Q: The target is a lipoprotein from Flavobacteriaceae: MNYIKIFAISILLFSCSENKNTTTDLEKIGLTGQVKSLKFEHTKNEKEDENSFYIDNEFYFNENGMISEQNQYSSEGLLHFHSFNYDEKNLLISKTYFNGSREFVSKSKIENVLNKKRKLIMQSEYRALGNSLTDSINLKYSVFPYQITEFLYDSNWNLIKFNVYDRFSSNIKDVTELNNGKIVKNSIVVIEDGEIFSESIYDCVKYDSKKNCIRYKATGIDSTESFINARIEYYK

The starting nanobody, numbered sequentially along its chain, is: QVQLQESGGGLVQAGGSLRLSCVASGRLSSDSIRVWFRQAPGKERKFVAAIVGSDAAYAESVKGRFTISRDNAKNTVHLQMNSLKPEDTAVYYCHSYDRSSGLSYWGKGTQVTVSS

Co-folded model of the target and the binder:
Amino acid sequence: MNYIKIFAISILLFSCSENKNTTTDLEKIGLTGQVKSLKFEHTKNEKEDENSFYIDNEFYFNENGMISEQNQYSSEGLLHFHSFNYDEKNLLISKTYFNGSREFVSKSKIENVLNKKRKLIMQSEYRALGNSLTDSINLKYSVFPYQITEFLYDSNWNLIKFNVYDRFSSNIKDVTELNNGKIVKNSIVVIEDGEIFSESIYDCVKYDSKKNCIRYKATGIDSTESFINARIEYYK
Amino acid sequence: QVQLQESGGGLVQAGGSLRLSCVASGRLSSDSIRVWFRQAPGKERKFVAAIVGSDAAYAESVKGRFTISRDNAKNTVHLQMNSLKPEDTAVYYCHSYDRSSGLSYWGKGTQVTVSS
Repeated sequence: MNYIKIFAISILLFSCSENKNTTTDLEKIGLTGQVKSLKFEHTKNEKEDENSFYIDNEFYFNENGMISEQNQYSSEGLLHFHSFNYDEKNLLISKTYFNGSREFVSKSKIENVLNKKRKLIMQSEYRALGNSLTDSINLKYSVFPYQITEFLYDSNWNLIKFNVYDRFSSNIKDVTELNNGKIVKNSIVVIEDGEIFSESIYDCVKYDSKKNCIRYKATGIDSTESFINARIEYYK
Repeated sequence: QVQLQESGGGLVQAGGSLRLSCVASGRLSSDSIRVWFRQAPGKERKFVAAIVGSDAAYAESVKGRFTISRDNAKNTVHLQMNSLKPEDTAVYYCHSYDRSSGLSYWGKGTQVTVSS
């Protein structure tokens, strides 16, 4: 089973998009062109025939190149989706969560920390309290963050890694490594001793005409290989 | 909205075995990380074991004695605890982290007491 392919994509970066030469969500994951949607397919078996595929994750992008919606599926249908909300400078400020029946479930507030170079270095996600969910305007949020994401850069300020962890509850961190703006590795690490107990390395094996990857090989910690298909739809 | 419920705790003699279970009340994604933690009285919460897909990790203190496993069809994760020692006495908590949504869930815990 290839659980890592879904995970690596579902942690697409929340970007700080500044006017000037700021990076979009598309650029941070190495996609070119006016991408409207990116859909990942998980094969049900090794033969990769038409009847063995289903879409397990979908990302939709607005015309500014920022993620607007993300949907997750099982083979039995939609599990959940959420929408992304941005301020006037295209900085992510909230997410809204919906269940598999497309009903509102909750909302998160996002707090961003930028360094002096205006690079995003940390995001903290706070979940709306259940007793405030009946008033979408006057939501109240938890005092402590539900999730923290750290962003790490090289000396030239290229994003090379981000770490995701639950600040209160987990001795597990999710580490994503990038090379030249493209995700190349995901690792699940026990914080206590630094043990990497799950890992996937990604290589592109097929490109479309716009040089975007449409088929990845994922190599797991046990050297097991699997394949991920990507369907890309463009505006116009 | 997903609730986790632990079961299988109790009192056992040193050298004995217990099997803990954690059932989720709703669907979790297949890439969720399922984790067991424990907390002894007056101590901080400690990692015990984790599973994602078929990949498992264990704290050094429990390697070879404990086995984590999962049944995705039943949304259940298990912790088989063998060769129990008094220092294994703790409240054991189930935790699930859905990597695709970022959602995290905790159970209320189950007491395990190992008498010498």

A: All structures and outcomes here are computed predictions for the binding interface, not measurements.

Q: The first swap is G53Y, in CDR2, where the binder's Gly53 makes no steady contact. Is the variant a tighter or a looser binder?

A: Far tighter, by prediction, and it becomes the parent, the design to beat. Tyr53 packs against the target's Tyr3 and Lys5 and hydrogen-bonds to the backbone of Ile6. A large ring with a polar tip probably bridges a gap that glycine leaves open.

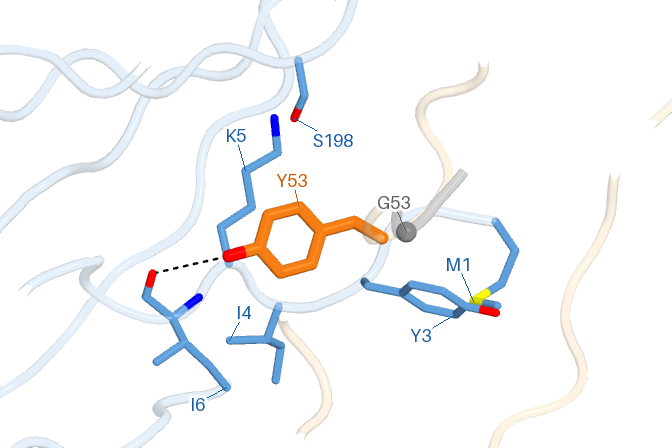
G53Y, with the old residue in gray, the new one in orange and target residues, including Tyr3, Lys5 and Ile6, in blue. The close-ups each come from a single predicted structure, whose polar contacts are dashed; some don't hold up in repeat predictions, and the text doesn't count them.

Q: Y53L replaces the tyrosine that reaches the target's Tyr3, Lys5 and Ile6. Upgrade or downgrade?

A: A predicted downgrade, so Tyr53 stays. Leu53 finds no lasting contact. Hydrophobicity alone seems insufficient without tyrosine's reach and hydroxyl.

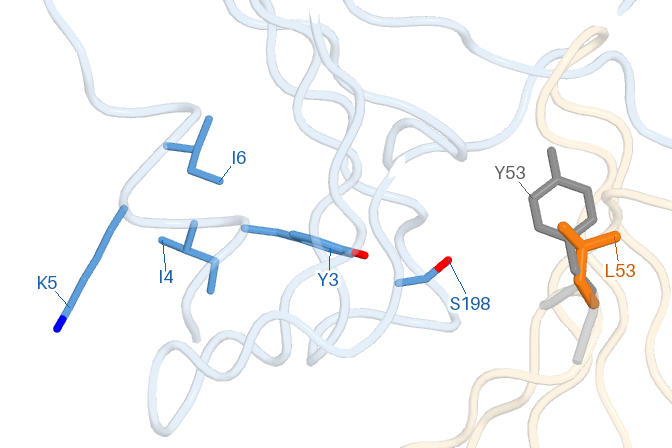
Y53L beside the target's Tyr3, Lys5 and Ile6.

Q: In CDR3, Asp98 hydrogen-bonds to the target's His80. Could D98N give a tighter hold?

A: Yes, the predicted hold is tighter, and this is the new parent. Asn98 hydrogen-bonds to the target's Gln72, as the binder's Asp31 now does too. A neutral amide, which both donates and accepts hydrogen bonds, may suit this polar patch better than a carboxylate.

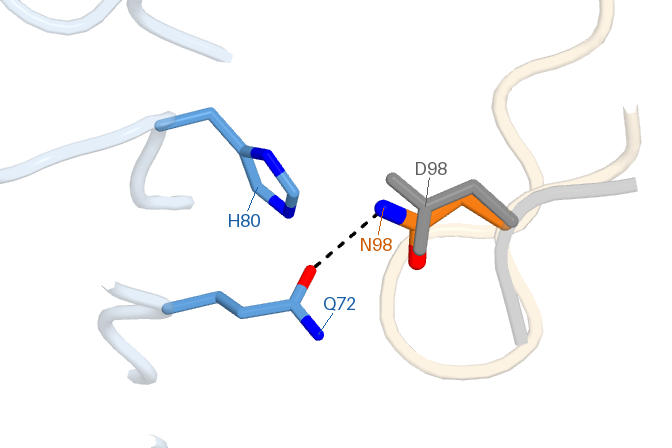
D98N with the target's Gln72 and His80.

Q: Arg99, next along CDR3, forms a salt bridge with the target's Asp174, hydrogen-bonds to Asn186 and lies against Ile188. With R99L, would the binder hold on more firmly?

A: No, much less firmly in the model, and the parent stands. Leu99 merely rests against Asp174, and the binder's Asn98 loses its bond to Gln72. The likely cost is leaving an acidic group beside a hydrocarbon instead of a positive charge.

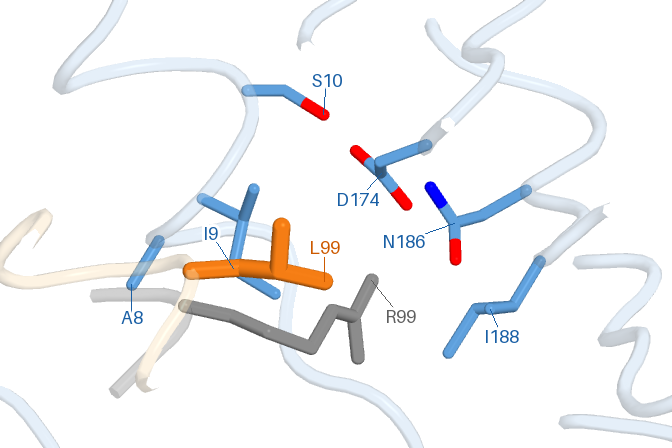
R99L near the target's Asp174, Asn186 and Ile188.

Q: Now R27V+A57G. In the parent, Arg27 of CDR1 makes a salt bridge with the target's Glu76, and Ala57 of CDR2 sits against Phe197. Does the pair make the association less stable?

A: No, it is predicted to become more stable, and both swaps carry forward. Val27 packs against the target's Leu79, while Gly57 only grazes Phe197. The hydrophobic pairing may outweigh the lost salt bridge, or glycine may let CDR2 settle differently. Since they arrive together, neither swap can take the credit.

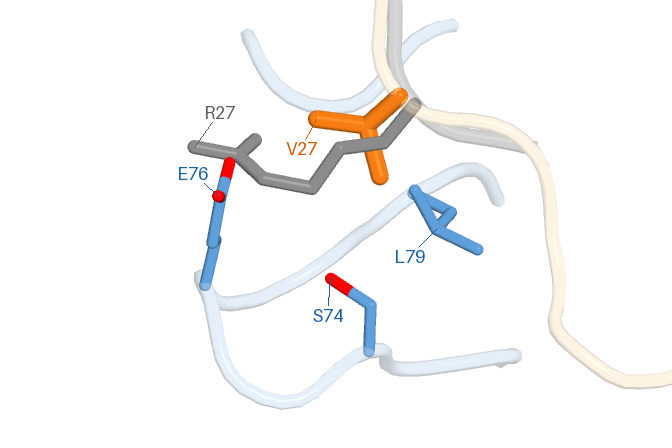
R27V with the target's Ser74, Glu76 and Leu79.

Q: Leu103, in CDR3, just brushes the target's Arg127. Is L103F tighter or looser?

A: Neither; predicted affinity about matches the parent's, so Leu103 remains. Phe103 lies against the target's Tyr97 and Arg127, reasonable partners for an aromatic ring. The contacts do not explain why this brings no gain.

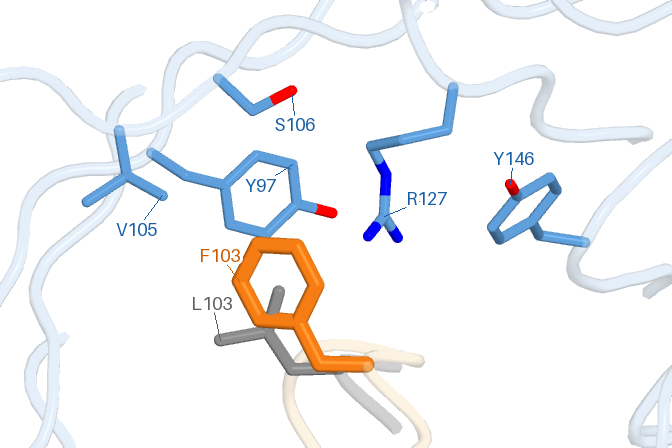
L103F near the target's Tyr97 and Arg127.

Q: D31N+L103F replaces that lightly engaged leucine along with Asp31 of CDR1, which hydrogen-bonds to the target's Gln72. Upgrade or downgrade?

A: A sideways move in the prediction, and neither swap is kept. Asn31 packs against the target's Ile6, and Phe103 against its His80, Tyr97 and Val105. The binder's Ser29 picks up a bond to Gln72, while Asn98 loses one to His80. These exchanges may simply cancel.

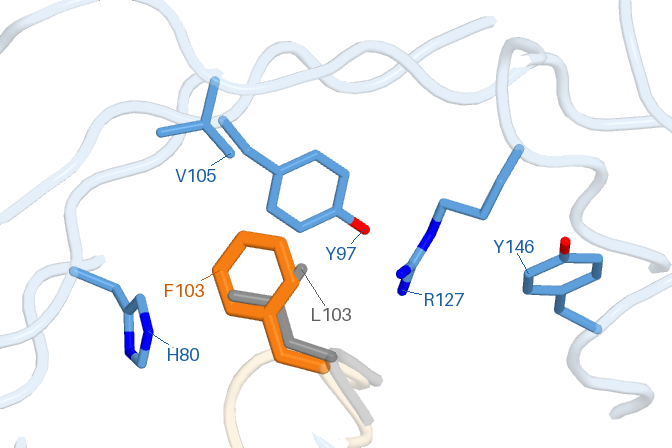
L103F with the target's His80, Tyr97, Val105 and Arg127.

Q: Next is Y53T+R99F. In the current parent, Tyr53 rests on the target's Asn2, and Arg99 still engages Asp174, Asn186 and Ile188. Could these swaps tighten the hold?

A: No, the modelled hold is far looser, and both are dropped. Thr53 still meets Asn2, and Phe99 packs against the target's Ile9, Val164, Tyr165, Ile172 and Asp174. But the binder shifts position, and Asn98 loses its bonds to Gln72 and His80. Given R99L, the missing salt bridge is a likely contributor, though threonine may share the blame.

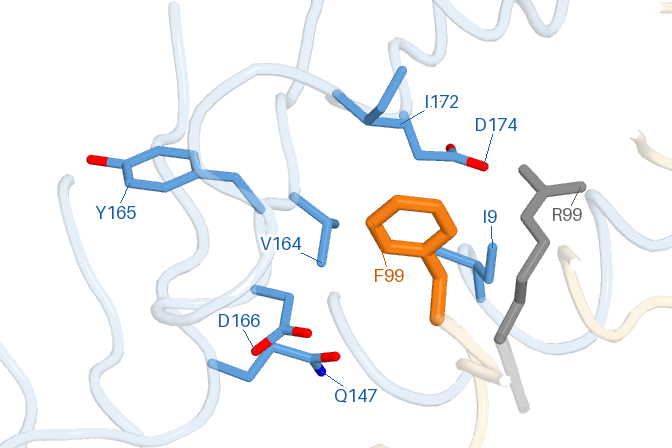
R99F among the target's Ile9, Val164, Tyr165, Ile172 and Asp174.

Q: Asn98 now hydrogen-bonds to both the target's Gln72 and His80. Would the binder hold on more firmly with N98D?

A: No, less firmly by prediction, so Asn98 stays. Asp98 hardly reaches either residue, and the binder's Asp31 also loses its bond to Gln72. Swaps in both directions thus favor the amide, perhaps because it can donate hydrogen bonds and adds no negative charge near Asp31.

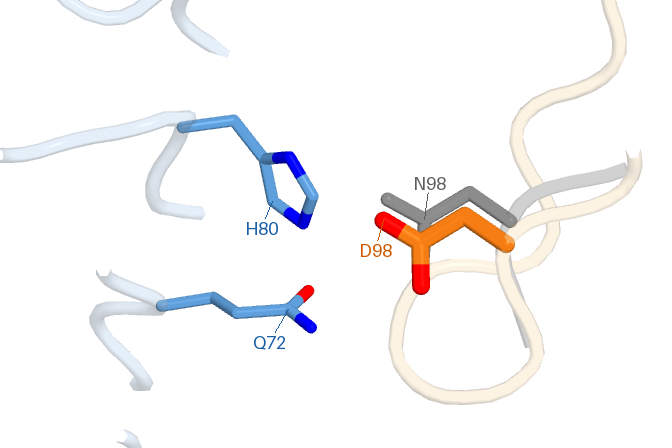
N98D beside the target's Gln72 and His80.

Q: Val52, in CDR2, packs against the target's Ile188. Does V52I make the association less stable?

A: No, computed stability is about the same, and valine is retained. Ile52 only skims the target's Ile188, Phe197 and Ser198, and the binder's Arg99 loses its packing on Ile188. The extra carbon appears to rearrange the fit without improving it.

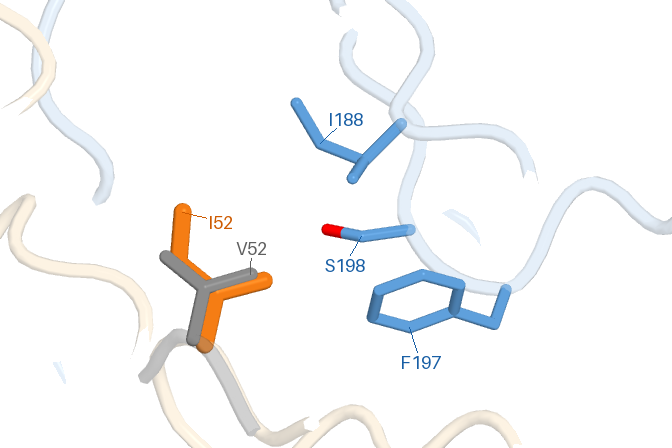
V52I with the target's Ile188, Phe197 and Ser198.

Q: Y53G removes the ring resting on the target's Asn2. Tighter or looser?

A: Looser, the prediction says, so Tyr53 remains. Gly53 makes only faint contact with the target's Tyr3, and the binder's His95 and Asn98 lose their contacts with Phe168 and His80, respectively. Tyrosine's partners vary between models, yet it still seems to help seat the binder against the target's N-terminal segment.

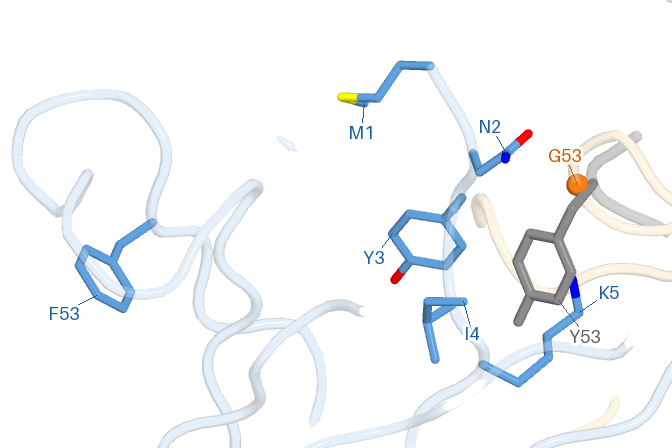
Y53G near the target's Asn2, Tyr3 and Lys5.

Q: Ser29, in CDR1, lies at the edge of contact with the target's Gln72 and Leu79. Is S29L an upgrade or a downgrade?

A: A computed downgrade, and it is discarded. Leu29 packs against both residues, but the binder's hydrogen bonds from Asp31 to Gln72 and from Asn98 to His80 disappear. The added bulk probably crowds this polar network.

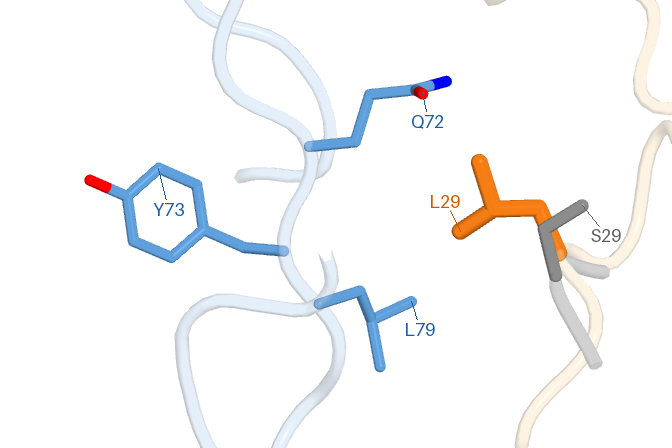
S29L with the target's Gln72, Tyr73 and Leu79.

Q: In V52I+S104T, the outgoing Val52 sits against the target's Ile188, and Ser104 of CDR3 scarcely meets Phe168. Could the pair give a tighter hold?

A: No, the predicted hold stays similar, and the parent is unchanged. Thr104 packs against Phe168, while Ile52 again makes only glancing contacts and Arg99 again loses its packing on Ile188. Since V52I alone changes little, threonine's extra methyl probably adds little too.

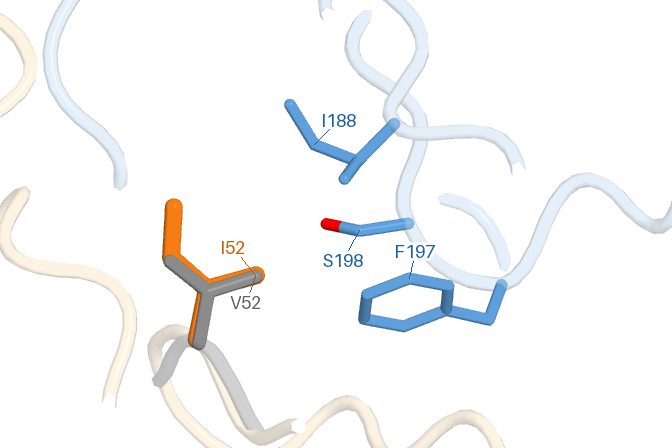
V52I beside the target's Ile188, Phe197 and Ser198.

Q: Ser101, in CDR3, nestles against the target's His80 and Tyr97, and its backbone hydrogen-bonds to that tyrosine and Arg127. Would the binder hold on more firmly with S101L?

A: No, less firmly in the model, so Ser101 stays. Leu101 packs against the target's Gln72, His80 and His82, but the backbone bonds are gone, as is the bond from Asn98 to His80. A small residue probably lets the loop sit close enough to make them.

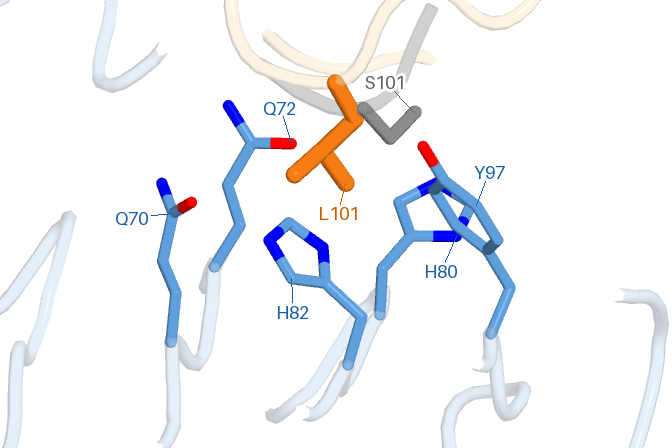
S101L among the target's Gln72, His80, His82 and Tyr97.

Q: Which design is best overall?

A: The one carrying R27V+G53Y+A57G+D98N. It is predicted to bind far better than the start, with a confidently modelled interface. Its sequence is: QVQLQESGGGLVQAGGSLRLSCVASGVLSSDSIRVWFRQAPGKERKFVAAIVYSDAGYAESVKGRFTISRDNAKNTVHLQMNSLKPEDTAVYYCHSYNRSSGLSYWGKGTQVTVSS

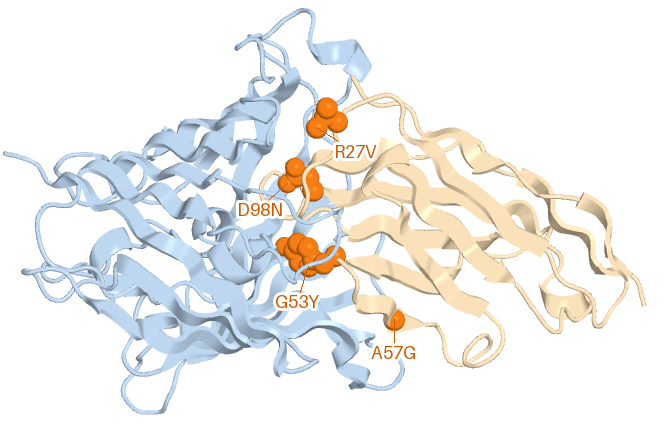
The whole final complex, with the target in pale blue, the binder in pale orange and the side chains that differ from the start as orange spheres.

Q: What does this target want from a binder?

A: The predictions favor arginine at binder position 99, facing the target's Asp174 and Asn186, and tyrosine at 53, reaching its N-terminal segment. Around the target's Gln72 and His80, they favor a neutral amide at 98 and small serines at 29 and 101. Val27, against the target's Leu79, and Gly57 are supported only as a pair.

The modelled interface also rests on binder residues that no step varies. Phe37, His95 and Trp106 meet the target's Phe168, Ile33 its Ile188, Phe47 its Ile172 and Val190, and Ala50 its Phe197. The binder's Lys63 forms salt bridges with Asp193 and Glu195.

The predictions argue against hydrophobic replacements for Arg99, smaller residues at 53, aspartate at 98 and leucine at 29 or 101. Slightly larger side chains at 52, 103 and 104 bring no expected gain. On this surface, extra packing does not appear to repay the loss of well-placed polar bonds.